# A two-helix minibinder against a Flavonifractor collagen-repeat protein

A tyrosine, with a ring to pack against and a hydroxyl for hydrogen bonding, lay within reach of both helices of a 65-residue minibinder. It belonged to a strand of the target, the Flavonifractor protein annotated as Collagen triple helix repeat (20 copies).

Target sequence: MDGPTGPQGLPGPAGATGPQGPQGATGPTGPQGTPGATGPTGPAGGPGEDVFASYYSDVRSVPNNGQIPLYELLNDPTGNITLSGTQQLRLQPGYYQVFFDVFVILASPGYLQITPSFNGQARIDLGIYFRTAGSDSTAGGARALSFYAPAPTTFSLTYSSSVDGRNVQTGLVIQKMNRASG

Starting binder: GFKVSPRAYDIVDDLKGMLAAAKKKLEEAEANGSDTVEKDRKQFERAKQNLQTNQQQVAELEAME

Predicted starting complex, target first:
Amino acid sequence: MDGPTGPQGLPGPAGATGPQGPQGATGPTGPQGTPGATGPTGPAGGPGEDVFASYYSDVRSVPNNGQIPLYELLNDPTGNITLSGTQQLRLQPGYYQVFFDVFVILASPGYLQITPSFNGQARIDLGIYFRTAGSDSTAGGARALSFYAPAPTTFSLTYSSSVDGRNVQTGLVIQKMNRASG
Amino acid sequence: GFKVSPRAYDIVDDLKGMLAAAKKKLEEAEANGSDTVEKDRKQFERAKQNLQTNQQQVAELEAME
């Protein structure tokens, strides 16, 4: 049954239930197969592919006011969420949910501040800011955010602390929602 | 519409207090000839930079309201 094999019409075949329709191998880097699937797809009817990624970081230190390096734990094969270098996520337009956590050991009483930025615009109101009272004490926090990216958007986390910090640990998960932008 | 969260202003106020404390500590170390002067100077400059950065970022958010 070679029903609708034409251009992307009903991104309809099919979320979190059974397998989506068979996606042919996107092919190894060798010769490309028949061009029944030239890649580029909008949302379908029926279940669509989940769009999410996960990152982590476990580094000895991050320079004050530097961006936290992120390493892929689980990439997004759709390309909607990609890592640019080691410090910035590049997001295609849409609605997103992100959770991130950062912890550090501060050498003396002080604070940790983590600030998310969207296209270089820092949002200290959406960040982490917590103090410690003791030496060699853990500072940390977590944020869960929903936001809208109206255009391709970079996302990064900036580290700042009042005193030297060590053993900076970061987790980040991010999902693109199936909400239409308009 | 977007409004700058009161928490952003609370953070700036906290940073102002920390800068004042770091300045006082540096001045005391200088007056006493303490062997911590260079550490305290670096701490003061770090506190100053952190406050200036946050003040600029709040101003940018205010421009978005």

Nothing was measured in a laboratory: all structures and outcomes were computed. Each trial applied one edit to the parent, meaning the best binder so far.

## Trial 1: Ala8Gln

Ala8, in the binder's first helix, rested against the target's Ile124. The modeled complex suggested that Ala8Gln loosened binding, so the parent stayed. Glutamine still met Ile124, but contacts shifted at the binder's Phe2 and Gln43, hinting that the longer side chain disturbed how the helices sat.

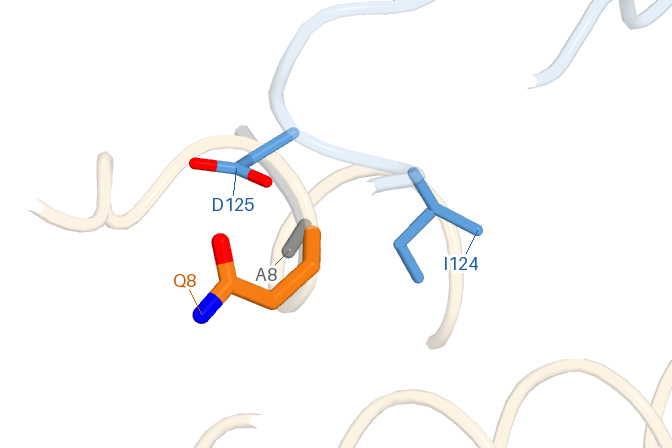
Ala8Gln beside target Ile124 and Asp125, with the old side chain gray, the new one orange and target residues blue. Only one of the repeated predictions is pictured each time, with dashes for its possible hydrogen bonds; the text goes by what most predictions agree on, which may be fewer bonds.

## Trial 2: Leu61Phe

Leu61, late in the binder's second helix, grazed the target from Gln121 to Asp125. Introduced into the parent, Leu61Phe produced a large loss in predicted binding and was dropped. The ring lay against target Gln121, Ala122 and Arg123, added contacts that did not explain the loss.

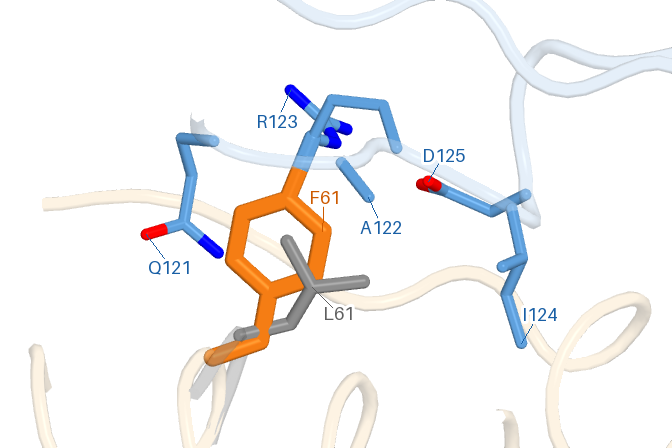
Leu61Phe with target residues Gln121 through Asp125.

## Trial 3: Gln57Met

Gln57, in the second helix, leaned on the target's Ala122 and Ile124. With Gln57Met, the binder was predicted to grip about as well as before, and the parent was retained. Methionine kept Ala122, while binder Ile11 took up contact with Ile124. The amide was apparently dispensable.

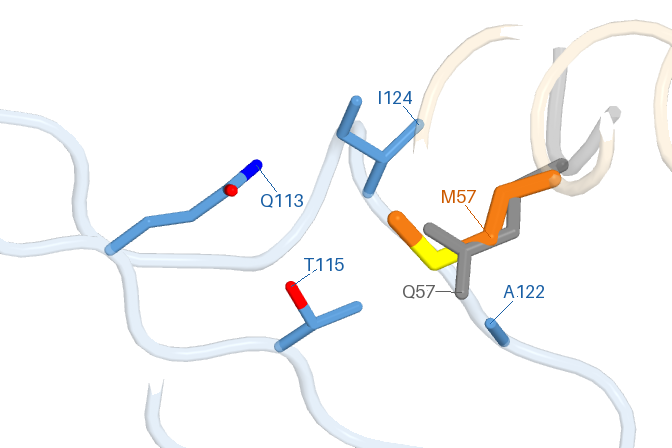
Gln57Met with target Gln113, Thr115, Ala122 and Ile124.

## Trial 4: Asn50Trp

Asn50, midway along the second helix, hydrogen-bonded to the target's Asn64 and Tyr111. Asn50Trp impaired predicted binding and was set aside. Tryptophan covered target Tyr111 and Ser160 through Ser162 and bonded to Gln113, but the original hydrogen bonds vanished. Broader packing probably could not replace them.

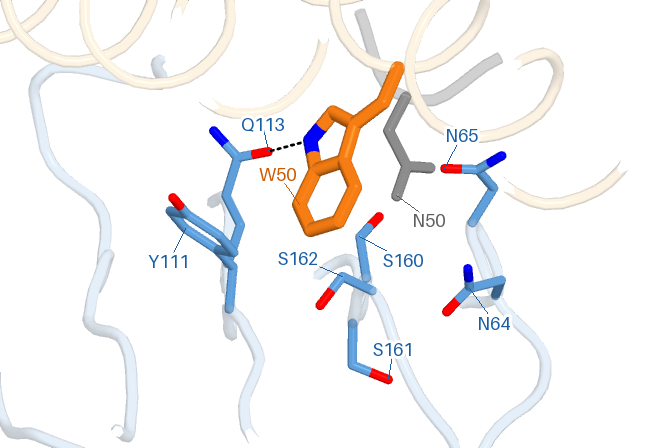
Asn50Trp amid target Asn64, Asn65, Tyr111, Gln113 and Ser160 through Ser162.

## Trial 5: Val58Tyr

Val58, in the second helix, only brushed the target's Ile124. Modeling suggested that Val58Tyr loosened binding, and valine stayed. Tyrosine pressed against Ile124, while binder Leu15 lost contact with target Tyr129. Accommodating the ring may have displaced the first helix.

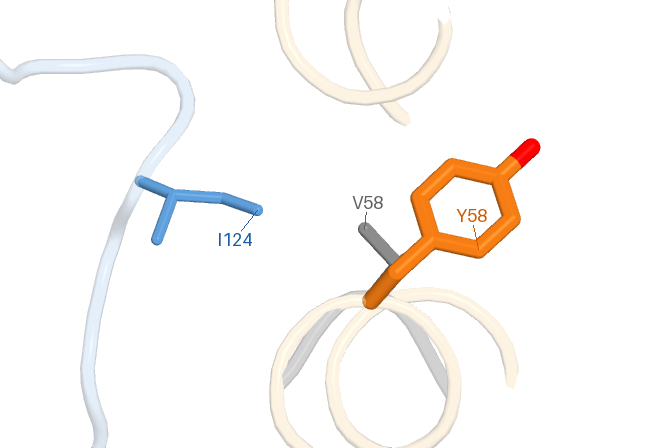
Val58Tyr beside target Ile124.

## Trial 6: Asn54Ile

Asn54, in the second helix, formed a hydrogen bond with the target's Gln113. Placed in the parent, Asn54Ile produced a loss in computed binding and was discarded. Isoleucine reached target Ile124 but offered Gln113 no polar partner, suggesting that a small amide suited this spot better.

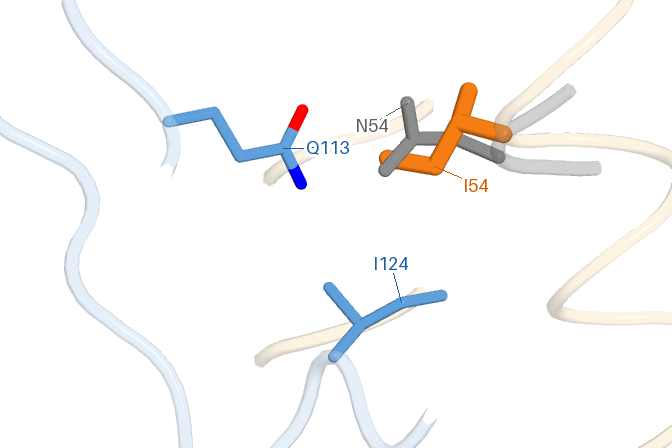
Asn54Ile with target Gln113 and Ile124.

## Trial 7: Ala47Ile

Ala47, in the second helix, made no consistent contact with the target. With Ala47Ile, the binder was predicted to grip better, and this variant became the parent. Isoleucine settled against target Ser162, although binder Gln43 and Arg46 gave up some contacts with that loop. The larger side chain probably filled space that alanine had left empty.

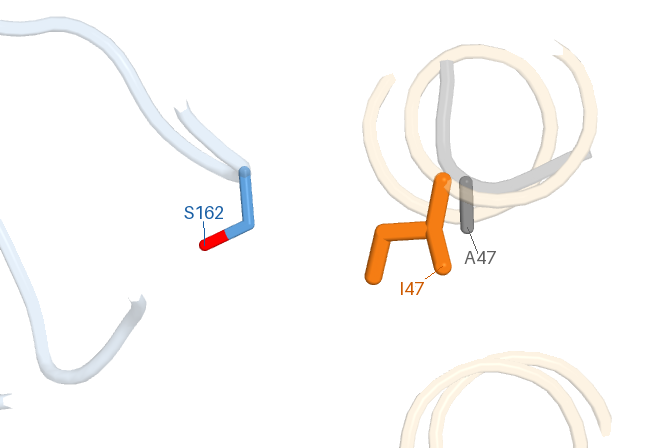
Ala47Ile beside target Ser162.

## Trial 8: Asp14Arg

Asp14, in the first helix, hydrogen-bonded to the target's Tyr129 and formed a salt bridge with its Arg131. Asp14Arg was notable because it severely impaired predicted binding, and it was rejected. The variant could not be placed reliably on the target. Repulsion was a likely cause, since a positive charge had replaced the negative partner of Arg131.

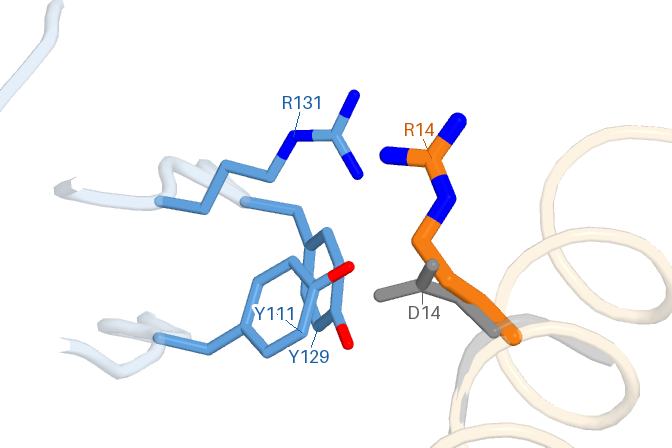
Asp14Arg with target Tyr111, Tyr129 and Arg131.

## Trial 9: Leu15Ile

Leu15, in the first helix, lay against the target's Tyr111 and Tyr129. The modeled complex suggested that Leu15Ile tightened binding, and it joined Ala47Ile in the parent. Isoleucine touched the same tyrosines, and binder Arg7 gained a hydrogen bond to the backbone of target Asp125. Branching nearer the main chain may have seated the helix more snugly.

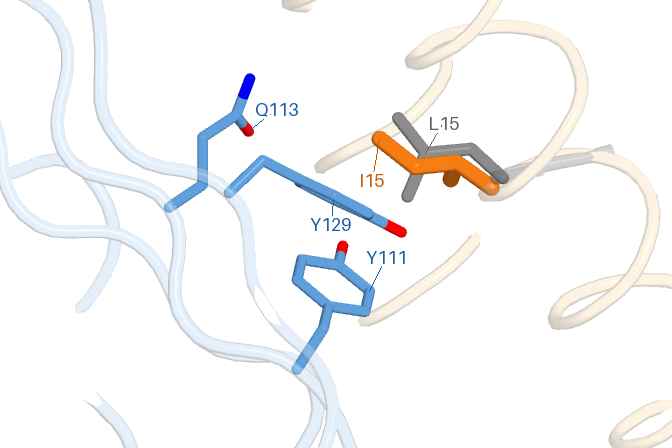
Leu15Ile with target Tyr111, Gln113 and Tyr129.

## Trial 10: Ala8His

The binder's Ala8 still rested on the target's Ile124. Introduced into the parent, Ala8His produced a large loss in predicted binding and was dropped. Histidine kept Ile124 and hydrogen-bonded to target Asp125, but binder Arg7 lost its bonds to the target backbone at Asp125 and Gly127. The ring probably crowded a close approach.

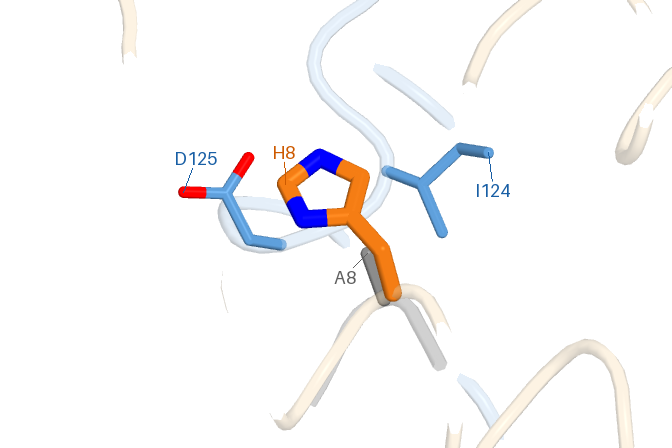
Ala8His beside target Ile124 and Asp125.

## Trial 11: Ile15Trp

The binder's Ile15 contacted the target's Tyr111 and Tyr129. With Ile15Trp, the binder was expected to grip worse, so isoleucine remained. Tryptophan kept Tyr129, reached target Ser162 and bonded to Gln113, but left Tyr111. Binder Asp14 also lost its salt bridge, suggesting that the indole was too bulky for this seat.

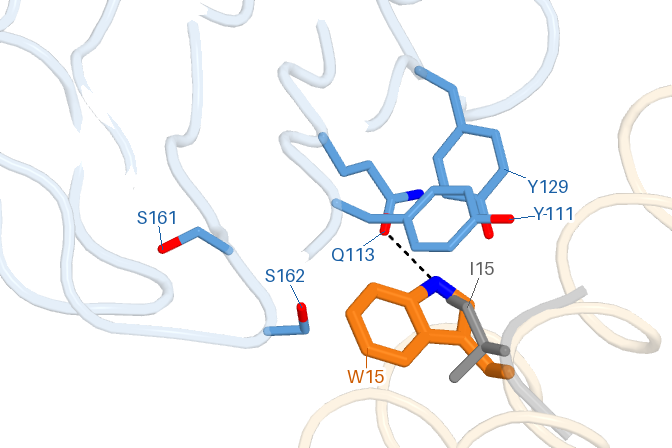
Ile15Trp with target Tyr111, Gln113, Tyr129, Ser161 and Ser162.

## Trial 12: Asn50His

In this parent, Asn50 hydrogen-bonded to the target's Asn64, Asn65, Tyr111 and Ser160, and to the backbone of Ser161. Asn50His impaired modeled binding and was not kept. Histidine lay against Tyr111 and bonded to target Gln113 and Ser160, but its ring apparently could not reproduce the amide's network.

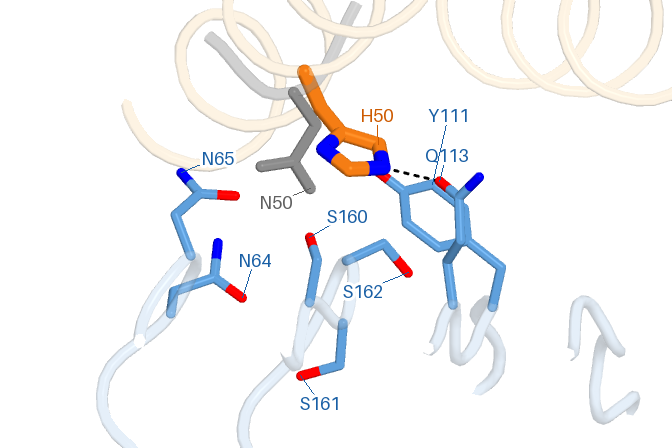
Asn50His amid target Asn64, Asn65, Tyr111, Gln113 and Ser160 through Ser162.

## Trial 13: Ala8Gly

Ala8Gly removed the methyl group with which the binder's Ala8 met the target's Ile124. The model suggested that binding loosened greatly, and the parent stood. Glycine scarcely reached Ile124 or Asp125, and binder Arg7 lost its bond to the Asp125 backbone. Lost packing and glycine's low helix propensity may both have contributed.

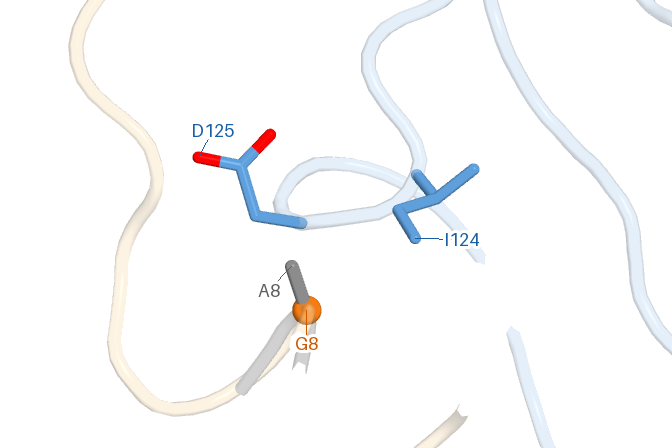
Ala8Gly beside target Ile124 and Asp125.

## Trial 14: Asn54Glu

The binder's Asn54 remained paired with the target's Gln113. Placed in the parent, Asn54Glu produced a loss in predicted binding and was discarded. Glutamate preserved that hydrogen bond and touched target Ile124, while binder Arg7 lost its bond to target Asp125. Bonding to Gln113 seemed insufficient, so length or charge probably mattered too.

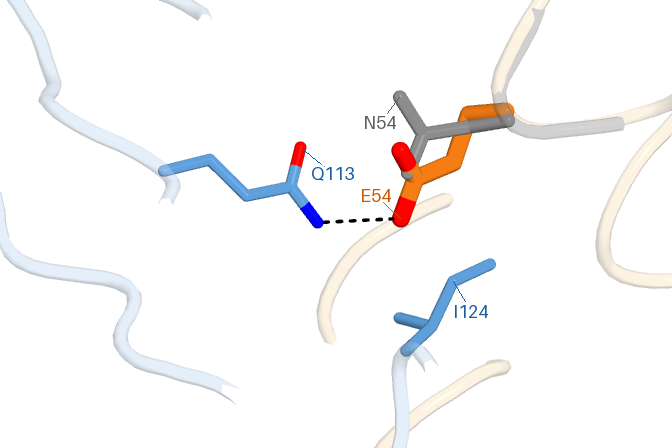
Asn54Glu with target Gln113 and Ile124.

## Trial 15: Asn50Trp

Asn50Trp was tried again, now in the parent whose Asn50 bonded to target Asn64, Asn65, Tyr111, Ser160 and Ser161. With this edit, the binder was predicted to grip far worse, and asparagine stayed. Tryptophan lay against target Gln113 and Ile124, the network disappeared, and binder Arg7 lost its hold on the target backbone. The penalty exceeded that in trial 4, perhaps because this parent had more to lose.

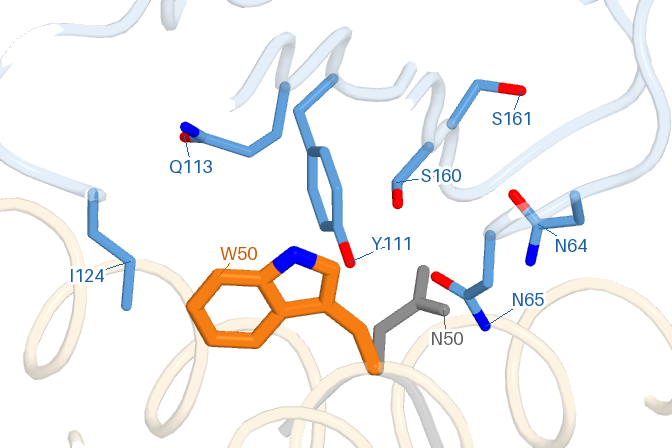
Asn50Trp with target Asn64, Asn65, Tyr111, Gln113, Ile124, Ser160 and Ser161.

## Trial 16: Glu60Arg

Glu60, late in the second helix, made only glancing contact with the target's Gln121. Glu60Arg was worth a look because it reversed a charge yet hardly moved predicted binding; the parent was retained. Arginine likewise only skimmed Gln121, suggesting that the position was too peripheral for charge to matter.

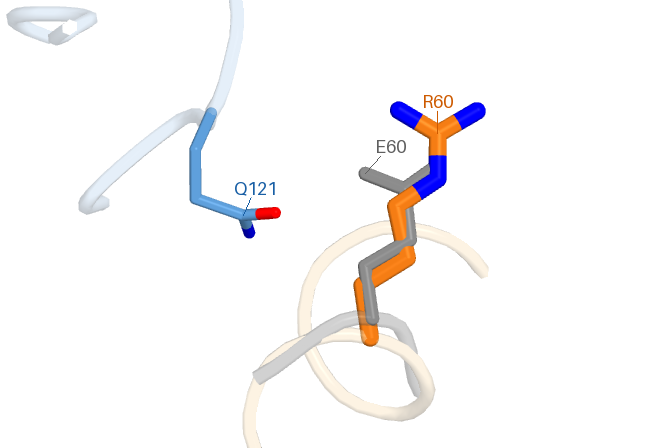
Glu60Arg beside target Gln121.

## Trial 17: Ala8Leu

Ala8Leu enlarged the binder's small nonpolar contact with the target's Ile124. The modeled complex suggested looser binding, and alanine remained. Leucine touched target Ile124 and Asp125, but binder Ser5 parted from Asp125 and binder Arg7 lost its bonds to the target backbone. As with glutamine and histidine, there was probably too little room.

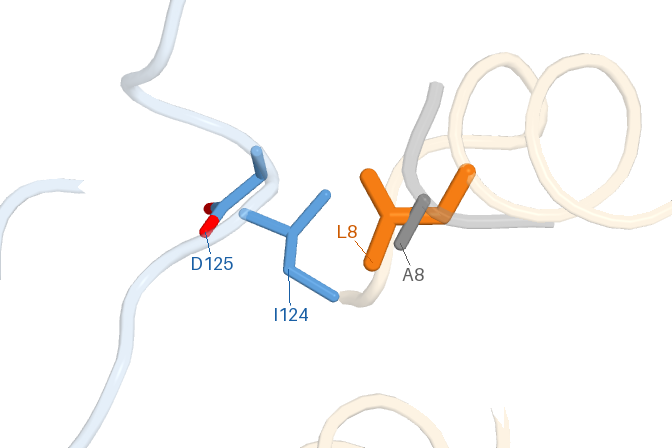
Ala8Leu beside target Ile124 and Asp125.

## What the target wanted

The best design carried Ala47Ile and Leu15Ile. It ranked far above the start in predicted binding, and its interface was modeled with confidence.

Final binder: GFKVSPRAYDIVDDIKGMLAAAKKKLEEAEANGSDTVEKDRKQFERIKQNLQTNQQQVAELEAME

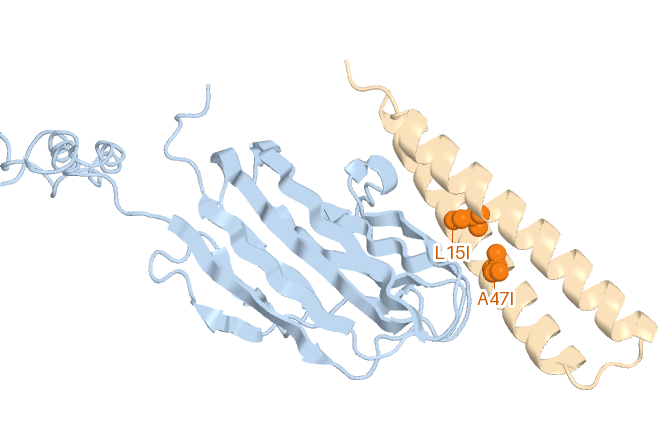
The final complex, with the target pale blue, the binder pale orange and the Leu15Ile and Ala47Ile side chains as orange spheres.

On the binder's first helix, the predictions favored alanine at position 8 against target Ile124, aspartate at 14 opposite target Arg131, and isoleucine at 15 against target Tyr111 and Tyr129. Binder Arg7 bonded to the target backbone in the best design, though it was never edited.

On the second helix, they favored a branched hydrophobe, isoleucine, at 47 against target Ser162, and small neutral amides at 50 and 54: Asn50 for the polar network around target Tyr111, and Asn54 for target Gln113. Binder Arg46, also untested, formed a salt bridge with target Asp164. Positions 57 and 60 tolerated the edits tried.

The predictions disfavored glycine or larger side chains at 8, a positive charge at 14, isoleucine or glutamate at 54, and the aromatic rings tried at 15, 50, 58 and 61. Added bulk helped only at 47, where the original side chain had lacked a steady partner.